The target is a PemK/MazF family toxin from a type II toxin-antitoxin system of Ignavibacteriota.

Target sequence: MSRIDPVPPKYGEVWLVESREEESASDLWPAVVISSDAMEQMPLRLVAKIKNFQKGSGLWCVEVPQEKSSGLDQPAVVDAMQICSIETGRCRKRLGRLPADCMVEVAAAVAILVEHE

Starting binder: EEEEASEEEEESERELRRLVMRLIRAVARGEDEETIRRLMEELEEQGMDPDRVERIYRYALAAKNR

The predicted pose of the binder on its target:
């Protein structure tokens, strides 16, 4: 397997993130970076988990457009309720980037959830 | 040249965010339906997908009703 030098994860990018749990160290899960690029030099990123679209995905799930730029080949949602801090070294592979209007919706859901107003 | 285009995209995204926050505030404060409708229309005119605008409205409404 060829080695790919990682680039810094940036706002709006979709990455496969490595699980920290011992049993699932080989498992990767998709997430979108929601933290500002002002924090680019920090060793951490805030991400929101991406999961397959399913009936009843929940109110706070943002539909990901089925465009090649996202790098996701199945219908998916960003779950604004599943935000976590991850070390940048756990960002294994960049799949793509979500369009600006999708990220605006993700930011809106997060802002509401943290009672920004 | 490419940096200038990127700056314009960033400015457009910031404007969308400002309008979204205005919509969220309007819903939270119980502003009238005409005000909310015009904010939603303004977002669509700025290029935001109408389905996303509707979902943002629903997020704000759900939070207000809790």
């Amino acid at each position: 397997m060829s080695r790919i030098d990682p680039v810094p994860p940036k706002y709006g990018e979709v990455w496969l993130v490595e699980s920290r749990e011992e049993e699932s160290a080989s498992d990767l899960w998709p997430a979108v970076v929601i933290s500002s690029d002002a924090m680019e030099q920090m060793p951490l990123r805030l991400v929101a988990k991406i999961k397959n679209f399913q009936k009843g995905s929940g109110l706070w799930c943002v539909e990901v457009p089925q465009e090649k730029s996202s790098g996701l080949d199945q219908p998916a949602v960003v779950d604004a309720m599943q935000i976590c801090s991850i070390e940048t070294g756990r960002c294994r592979k960049r799949l793509g980037r979500l369009p600006a209007d999708c990220m605006v919706e993700v930011a809106a859901a997060v802002a509401i959830l943290v009672e920004h107003e | 040249e490419e940096e200038e285009a990127s700056e314009e995209e960033e400015e457009s995204e910031r404007e969308l965010r400002r309008l979204v926050m205005r919509l969220i505030r309007a819903v939270a404060r119980g502003e009238d339906e005409e005000t909310i409708r015009r904010l939603m229309e303004e977002l669509e005119e700025q290029g935001m997908d109408p389905d996303r605008v509707e979902r943002i409205y629903r997020y704000a409404l759900a939070a207000k009703n809790r």

Every structure and binding outcome here is a computed prediction, with no measurement behind it.

## Step 1: E13N/I24F/R52Y

The binder's Glu13 rests on target Ala100, and its Ile24 on target Ala108 and Ile112. Its Arg52 forms salt bridges with target Asp101 and Glu105 and hydrogen-bonds to the Glu63 backbone. Swap in these mutations and the binder ends up predicted weaker than the starting design, which remains the current lead. The variant has no reliable pose, but tyrosine cannot supply arginine's charge, a plausible cost.

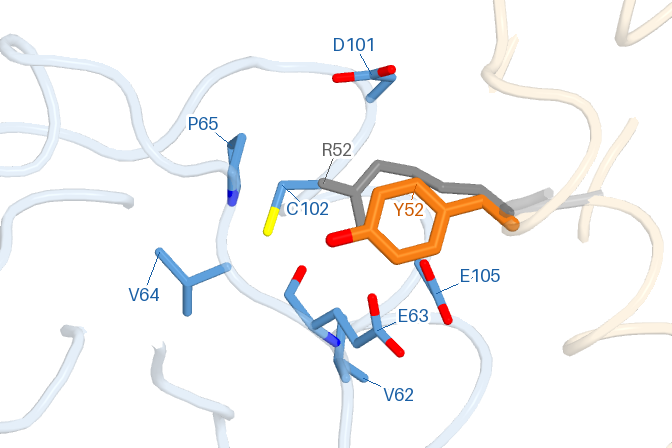
R52Y overlaid on the earlier pose near target Glu63, Asp101 and Glu105, with the old side chain gray, the new one orange and target residues blue. Dashes in these pictures mark polar contacts in a single prediction; the text counts only contacts that most of the models share.

## Step 2: I24L/R25V/R52M/R66I

Alongside Ile24 and Arg52, this step replaces binder Arg25 and Arg66, which pair with target Glu117 and Glu115. Of the two, the current lead and the variant, the better predicted binder is the lead, by far. No dependable pose emerges; removing so much positive charge opposite acidic residues probably hurts.

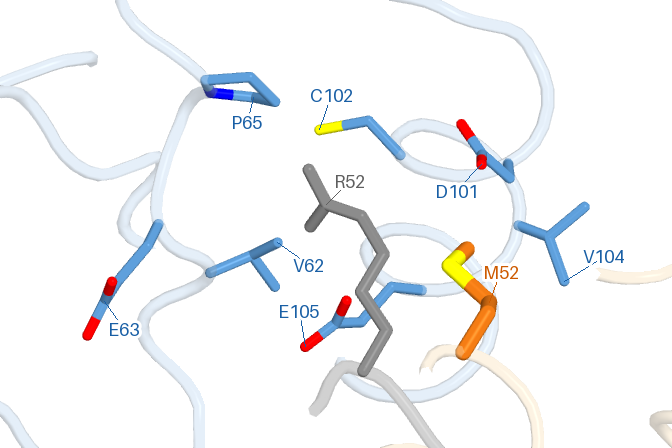
R52M beside target Glu63, Asp101 and Glu105.

## Step 3: E13K/I24V

This reverses the binder's charge beside target Ala100 and shortens the side chain touching target Ala108 and Ile112. Against the target, the pair makes for a worse predicted binder. With the pose uncertain, the contacts offer no explanation.

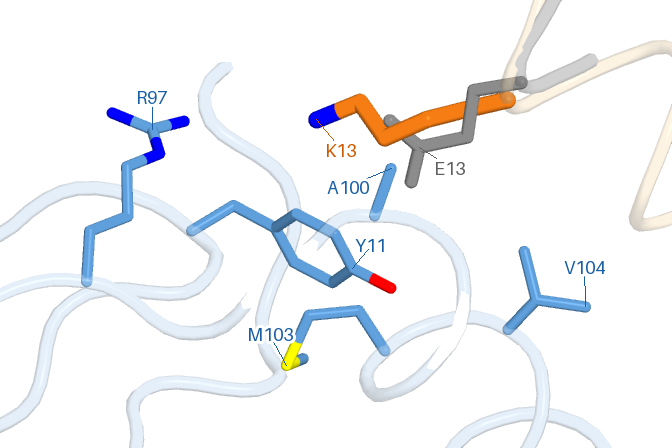
E13K near target Ala100 and Val104.

## Step 4: M48H/A63Y/R66H

Binder Met48 lies on target Asp101 and Val104, Ala63 grazes target Ile112, and Arg66 pairs with target Glu115. With these swaps, the binder is expected to be weaker. Its placement is unresolved, though histidine, mostly uncharged, may substitute poorly for both greasy methionine and charged arginine.

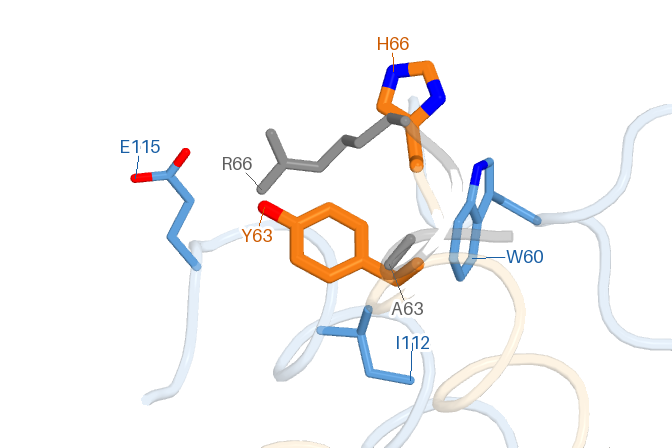
A63Y and R66H with target Trp60, Ile112 and Glu115.

## Step 5: L16R/R17K/R55F/R66E

Binder Leu16 contacts target Val104, and Arg17 hydrogen-bonds to target Tyr11. Arg55 and Arg66 form salt bridges with target Glu105 and Glu115. Between lead and variant, the prediction favors the lead. The variant finds no convincing pose, perhaps because it puts charge against a valine while giving up acid-base pairs.

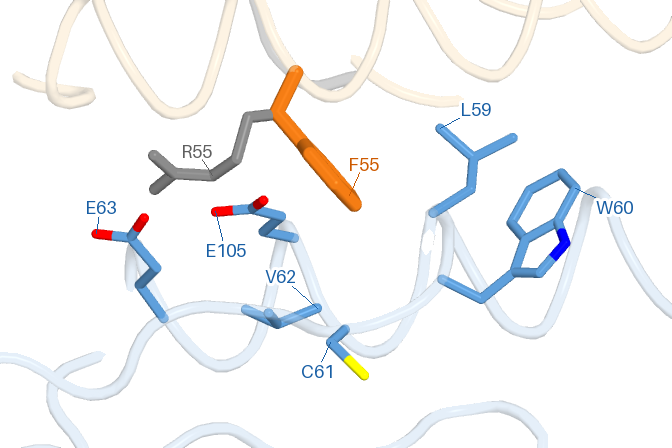
R55F overlaid on the earlier pose near target Leu59 and Glu105.

## Step 6: R52V/Y59N/R66K

Besides the binder's salt-bridging Arg52 and Arg66, this changes its Tyr59, which lies against target Leu59, Trp60, Ala109 and Ile112 and hydrogen-bonds to Glu105. The combination makes for a worse modelled binder. No pose is trustworthy, but valine and asparagine are probably too short to reach the old partners.

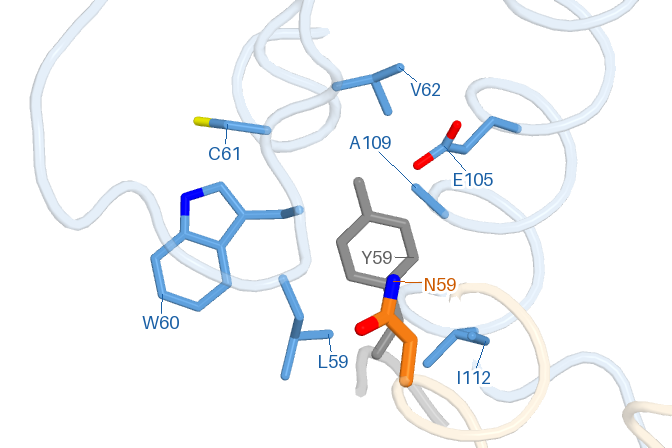
Y59N among target Leu59, Trp60 and Glu105.

## Step 7: L16I/R52Y/Y59A/A60R

Binder Arg52 and Tyr59 both engage target Glu105, while Leu16 meets target Val104 and Ala60 brushes target Ile112. Swap in all four and the binder ends up far weaker in prediction. It lacks a settled pose, plausibly because two of its most connected side chains go together.

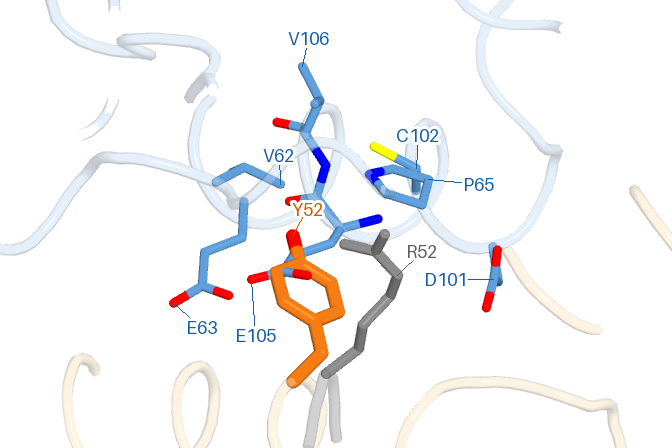
R52Y overlaid on the earlier pose near target Asp101 and Glu105.

## Step 8: E13L/R52M

Hydrophobic residues replace binder Glu13, on target Ala100, and Arg52, between target Asp101 and Glu105. Of the two designs, the better computed binder is the current lead. The variant cannot be placed reliably. Methionine is long and flexible like arginine, so the missing charge and hydrogen bonding are reasonable suspects.

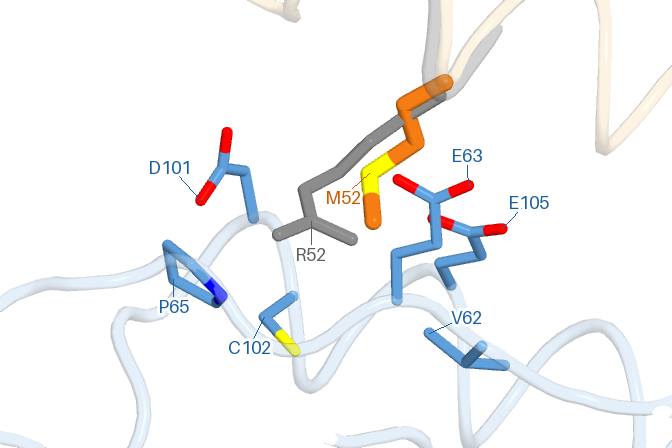
R52M overlaid on the earlier pose near target Glu63, Asp101 and Glu105.

## Step 9: L16M/Y59R

Binder Leu16 sits on target Val104, and Tyr59 spans the patch from target Leu59 to Ile112, hydrogen-bonding to Glu105. Against the target, L16M/Y59R makes for a far better predicted binder and becomes the current lead.

Met16 keeps the Val104 contact. Arg59 gives up Ile112 but still lies along target Leu59, Trp60 and Ala109, while forming a salt bridge with Glu105 and hydrogen bonds to the Leu59 and Cys61 backbones. Arginine seems suited here because its stem packs while its tip satisfies polar groups, although neither mutation is tested alone.

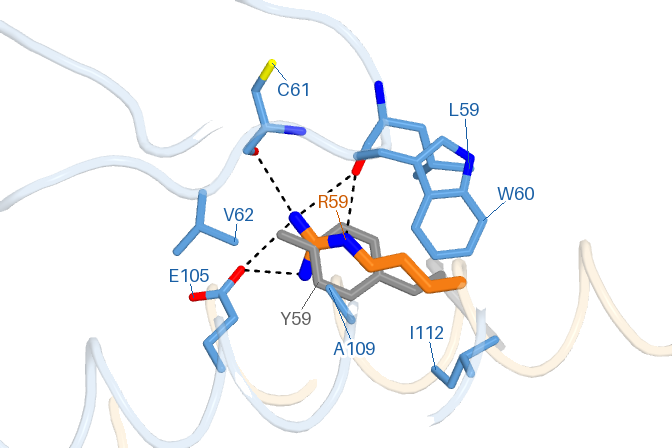
Y59R among target Leu59, Trp60, Cys61 and Glu105.

## Step 10: I24M/R25Y/R59L

Binder Ile24 touches target Ala108 and Ile112, Arg25 pairs with target Glu117, and Arg59 holds the polar network just described. With these mutations, the binder ends up predicted weaker.

Met24 keeps its partners, but Tyr25 only skims Glu117. Binder Leu59 packs against target Leu59, Ala109 and Ile112 with no polar bonds, and Arg66 loses target Glu115. A new hydrogen bond from the binder's Asp49 backbone to target Asp101 apparently cannot compensate.

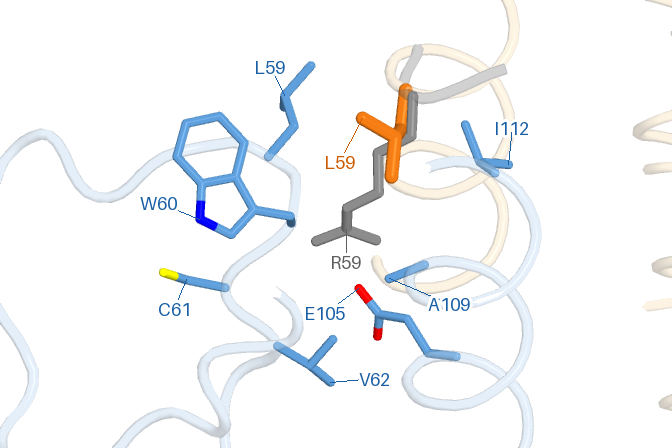
R59L among target Leu59, Glu105, Ala109 and Ile112.

## Step 11: E13A/I24V/R25L/R58E

Binder Glu13, Ile24, Arg25 and Arg58 contact target Ala100, the Ala108/Ile112 patch, Glu117 and Leu59, respectively. Of lead and variant, the lead is the much better predicted binder.

Ala13 and Glu58 make only glancing contact, Val24 keeps just Ile112, and Leu25 has no stable partner. The Arg66 salt bridge goes too, so the loss probably reflects an interface thinned in several places.

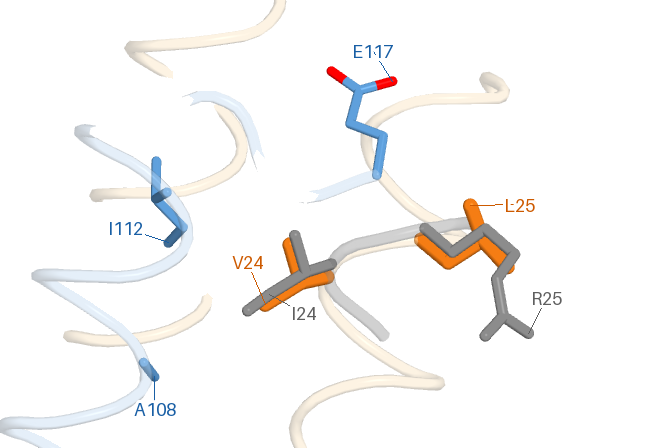
I24V and R25L with target Ala108, Ile112 and Glu117.

## Step 12: E9V/R52F

Binder Glu9 hardly reaches target Ala100, whereas Arg52 bonds to target Glu63, Asp101 and Glu105. Replacing both makes for a far worse predicted binder. There is no credible pose, and a nonpolar ring facing acidic residues is the likelier cause.

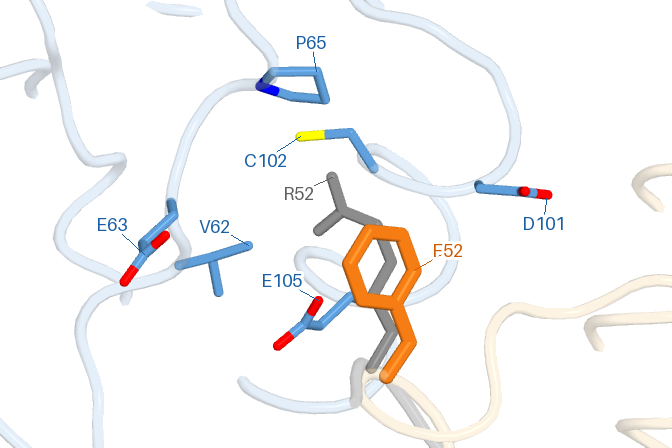
R52F beside target Glu63, Asp101 and Glu105.

## Step 13: V20A/M48L/D49P

Binder Val20 touches target Val104 and Ala108, Met48 covers target Asp101 and Val104, and Asp49 grazes Asp101. Swap in the trio and the binder ends up stronger in prediction, so it becomes the current lead.

Leu48 keeps methionine's partners and Pro49 packs against Asp101, while Ala20 makes little contact and the Arg66 salt bridge disappears. Removing a negative charge beside Asp101 may help, as may proline stiffening the loop, but the contributions cannot be separated.

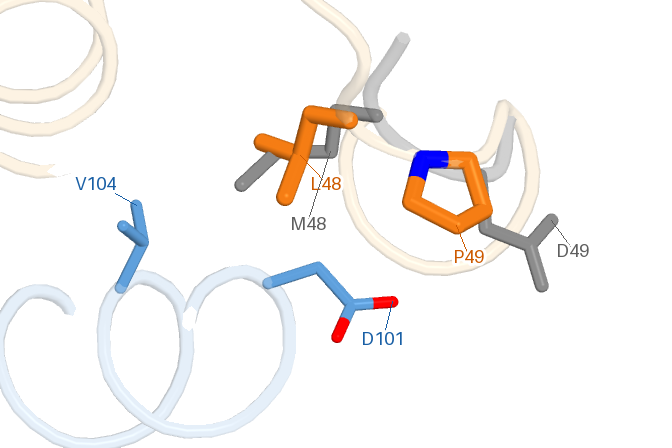
M48L and D49P with target Asp101 and Val104.

## Step 14: E1S/E3D/A5L/I24V

Binder Glu1, Glu3 and Ala5, in the N-terminal tail, have no lasting target contacts; Ile24 meets target Ala108 and Ile112. Of the two designs, the better predicted binder is the variant, which takes over as the current lead.

Ser1 stays free, but Asp3 forms a salt bridge with target Arg94 and a backbone hydrogen bond to Arg97, against which Leu5 packs. Val24 keeps only Ile112, while binder Arg17 and Met21 gain target Ala107, and Ala28 gains Glu117. The newly attached tail is a plausible explanation, especially as I24V also appears in weaker variants.

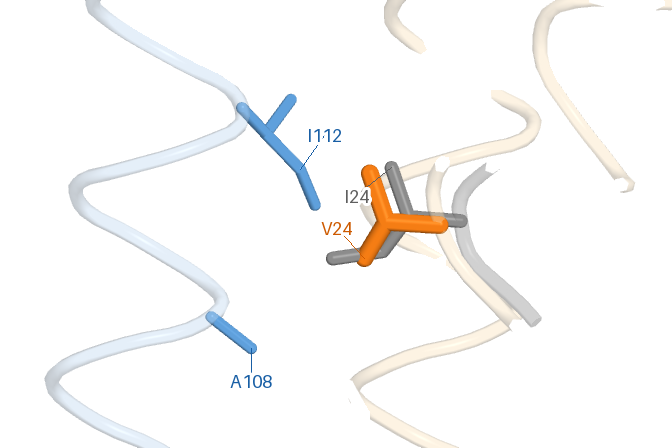
I24V with target Ala108 and Ile112.

## Step 15: R25I/P49V/I56W/A62G

Binder Arg25 rests on target Glu117, Pro49 on Asp101, and Ile56 on Glu105 and Ala108; Ala62 brushes target Leu59. Against the target, these mutations make for a far worse modelled binder. The pose is uncertain, but tryptophan may crowd the target helix, and glycine may loosen the binder's own.

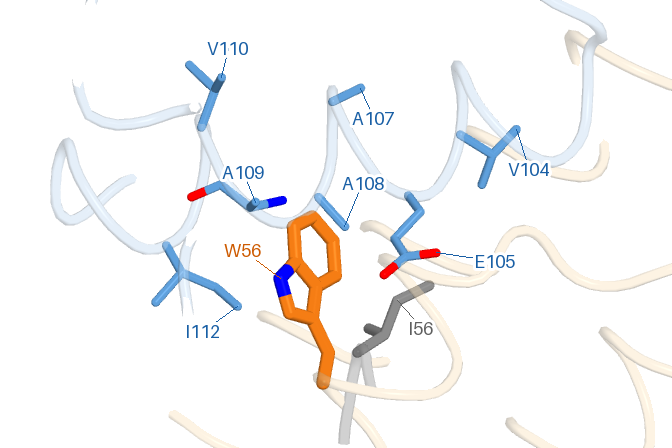
I56W overlaid on the earlier pose near target Glu105 and Ala108.

## Step 16: E13L/M16R/A20M

These binder positions line the first helix: Glu13 meets target Ala100, Met16 meets Val104, and Ala20 lightly touches Val104 and Ala108. After the swaps, the binder is expected to be far weaker, and it has no reliable pose. As in step 5, arginine at 16 may suit the valine poorly, and Met20 may lack room.

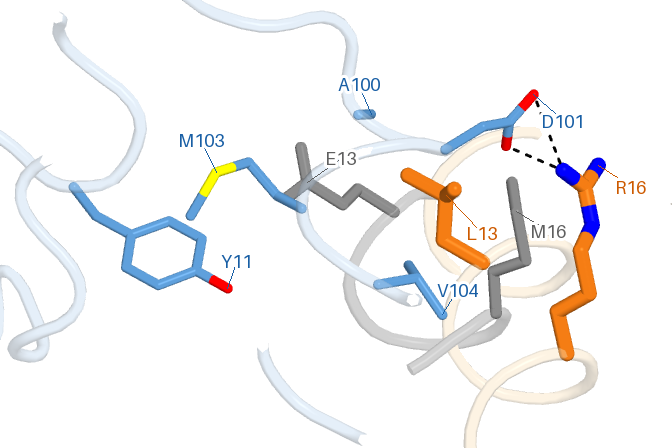
E13L and M16R near target Ala100 and Val104.

## Step 17: M16I/A63V

Binder Met16 lies on target Val104, and Ala63 skims target Ile112. Between the current lead and this variant, the prediction strongly favors the lead.

Ile16 keeps Val104, and Val63 packs on target Trp60 and Ile112. Binder Ala60 also reaches Ile112, and Arg66 regains Glu115. However, Asp3 and Leu5 release target Arg94 and Arg97. That loss may outweigh the gains, though the contacts do not show why the tail lets go.

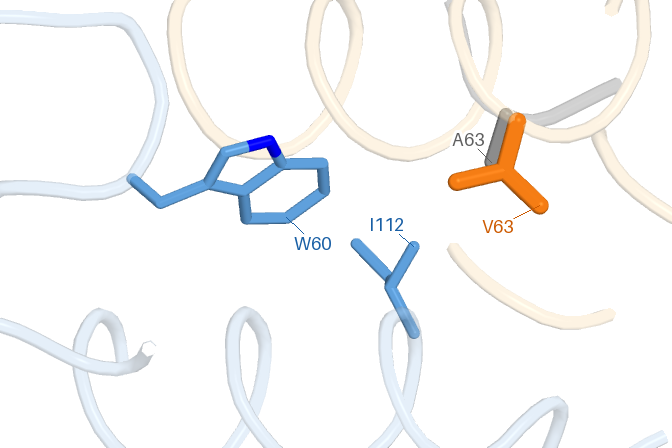
A63V with target Trp60 and Ile112.

## Step 18: D3Y/R25V/R52Y

Binder Asp3 bonds to target Arg94 and Arg97, Arg25 touches Glu117, and Arg52 bonds to Glu63, Asp101 and Glu105. Against the target, this set makes for a worse predicted binder.

Tyr3 lies along target Arg94, Leu95 and Gly96, Val25 grazes His116 and Glu117, and Tyr52 still touches Asp101 and Glu105. Binder Ala60 gains target Ile112. The salt bridges and hydrogen bonds at positions 3 and 52 are gone, suggesting that packing alone cannot replace them.

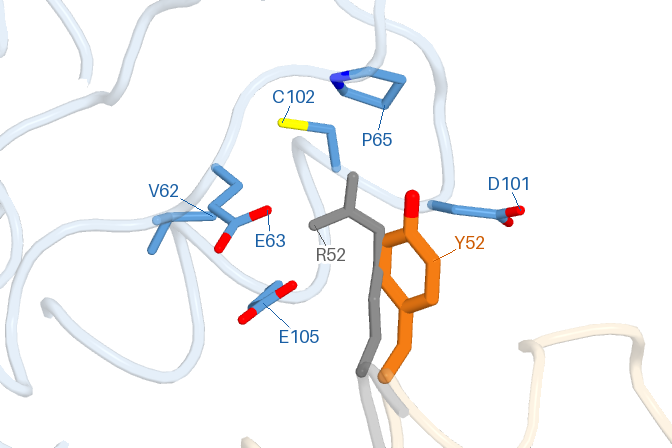
R52Y beside target Glu63, Asp101 and Glu105.

## What the target wants

The best design comes from step 14 and carries E1S/E3D/A5L/L16M/V20A/I24V/M48L/D49P/Y59R. It is predicted to bind far better than the start, with a confidently modelled interface.

Final binder: SEDELSEEEEESEREMRRLAMRLVRAVARGEDEETIRRLMEELEEQGLPPDRVERIYRRALAAKNR

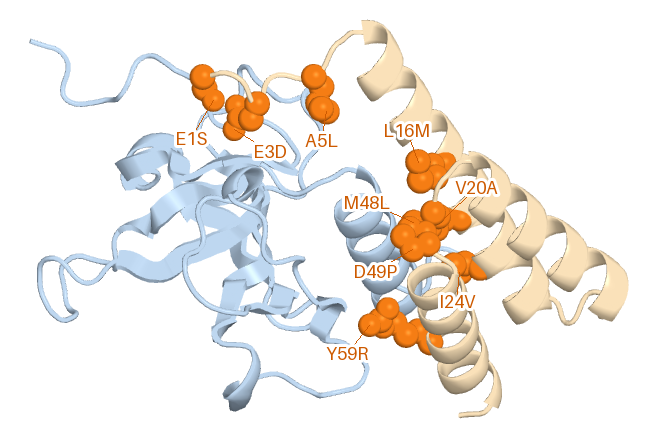
The final complex, with the target pale blue, the binder pale orange and side chains that differ from the start as orange spheres.

The predictions favor arginines at binder positions 52, 55 and 59, gathered around target Glu105. Arg52 also pairs with Asp101, and both Arg52 and Arg59 hydrogen-bond to target backbone. Every variant replacing Arg52 fares worse, though always with other mutations present.

Along the target helix from Val104 to Ile112, they favor modestly sized hydrophobic residues: binder Met16, Met21, Val24, Leu48 and Ile56, with Pro49 nearby at target Asp101. At the edges, binder Asp3 and Leu5 attach the tail to target Arg94 and Arg97, while Arg25 and Arg29 meet target Glu117.

The changes to avoid, as far as combined mutations can show, are neutral replacements for the central arginines, arginine opposite target Val104, a bulky ring at binder position 56, and extra packing that comes at the cost of the tail's contacts.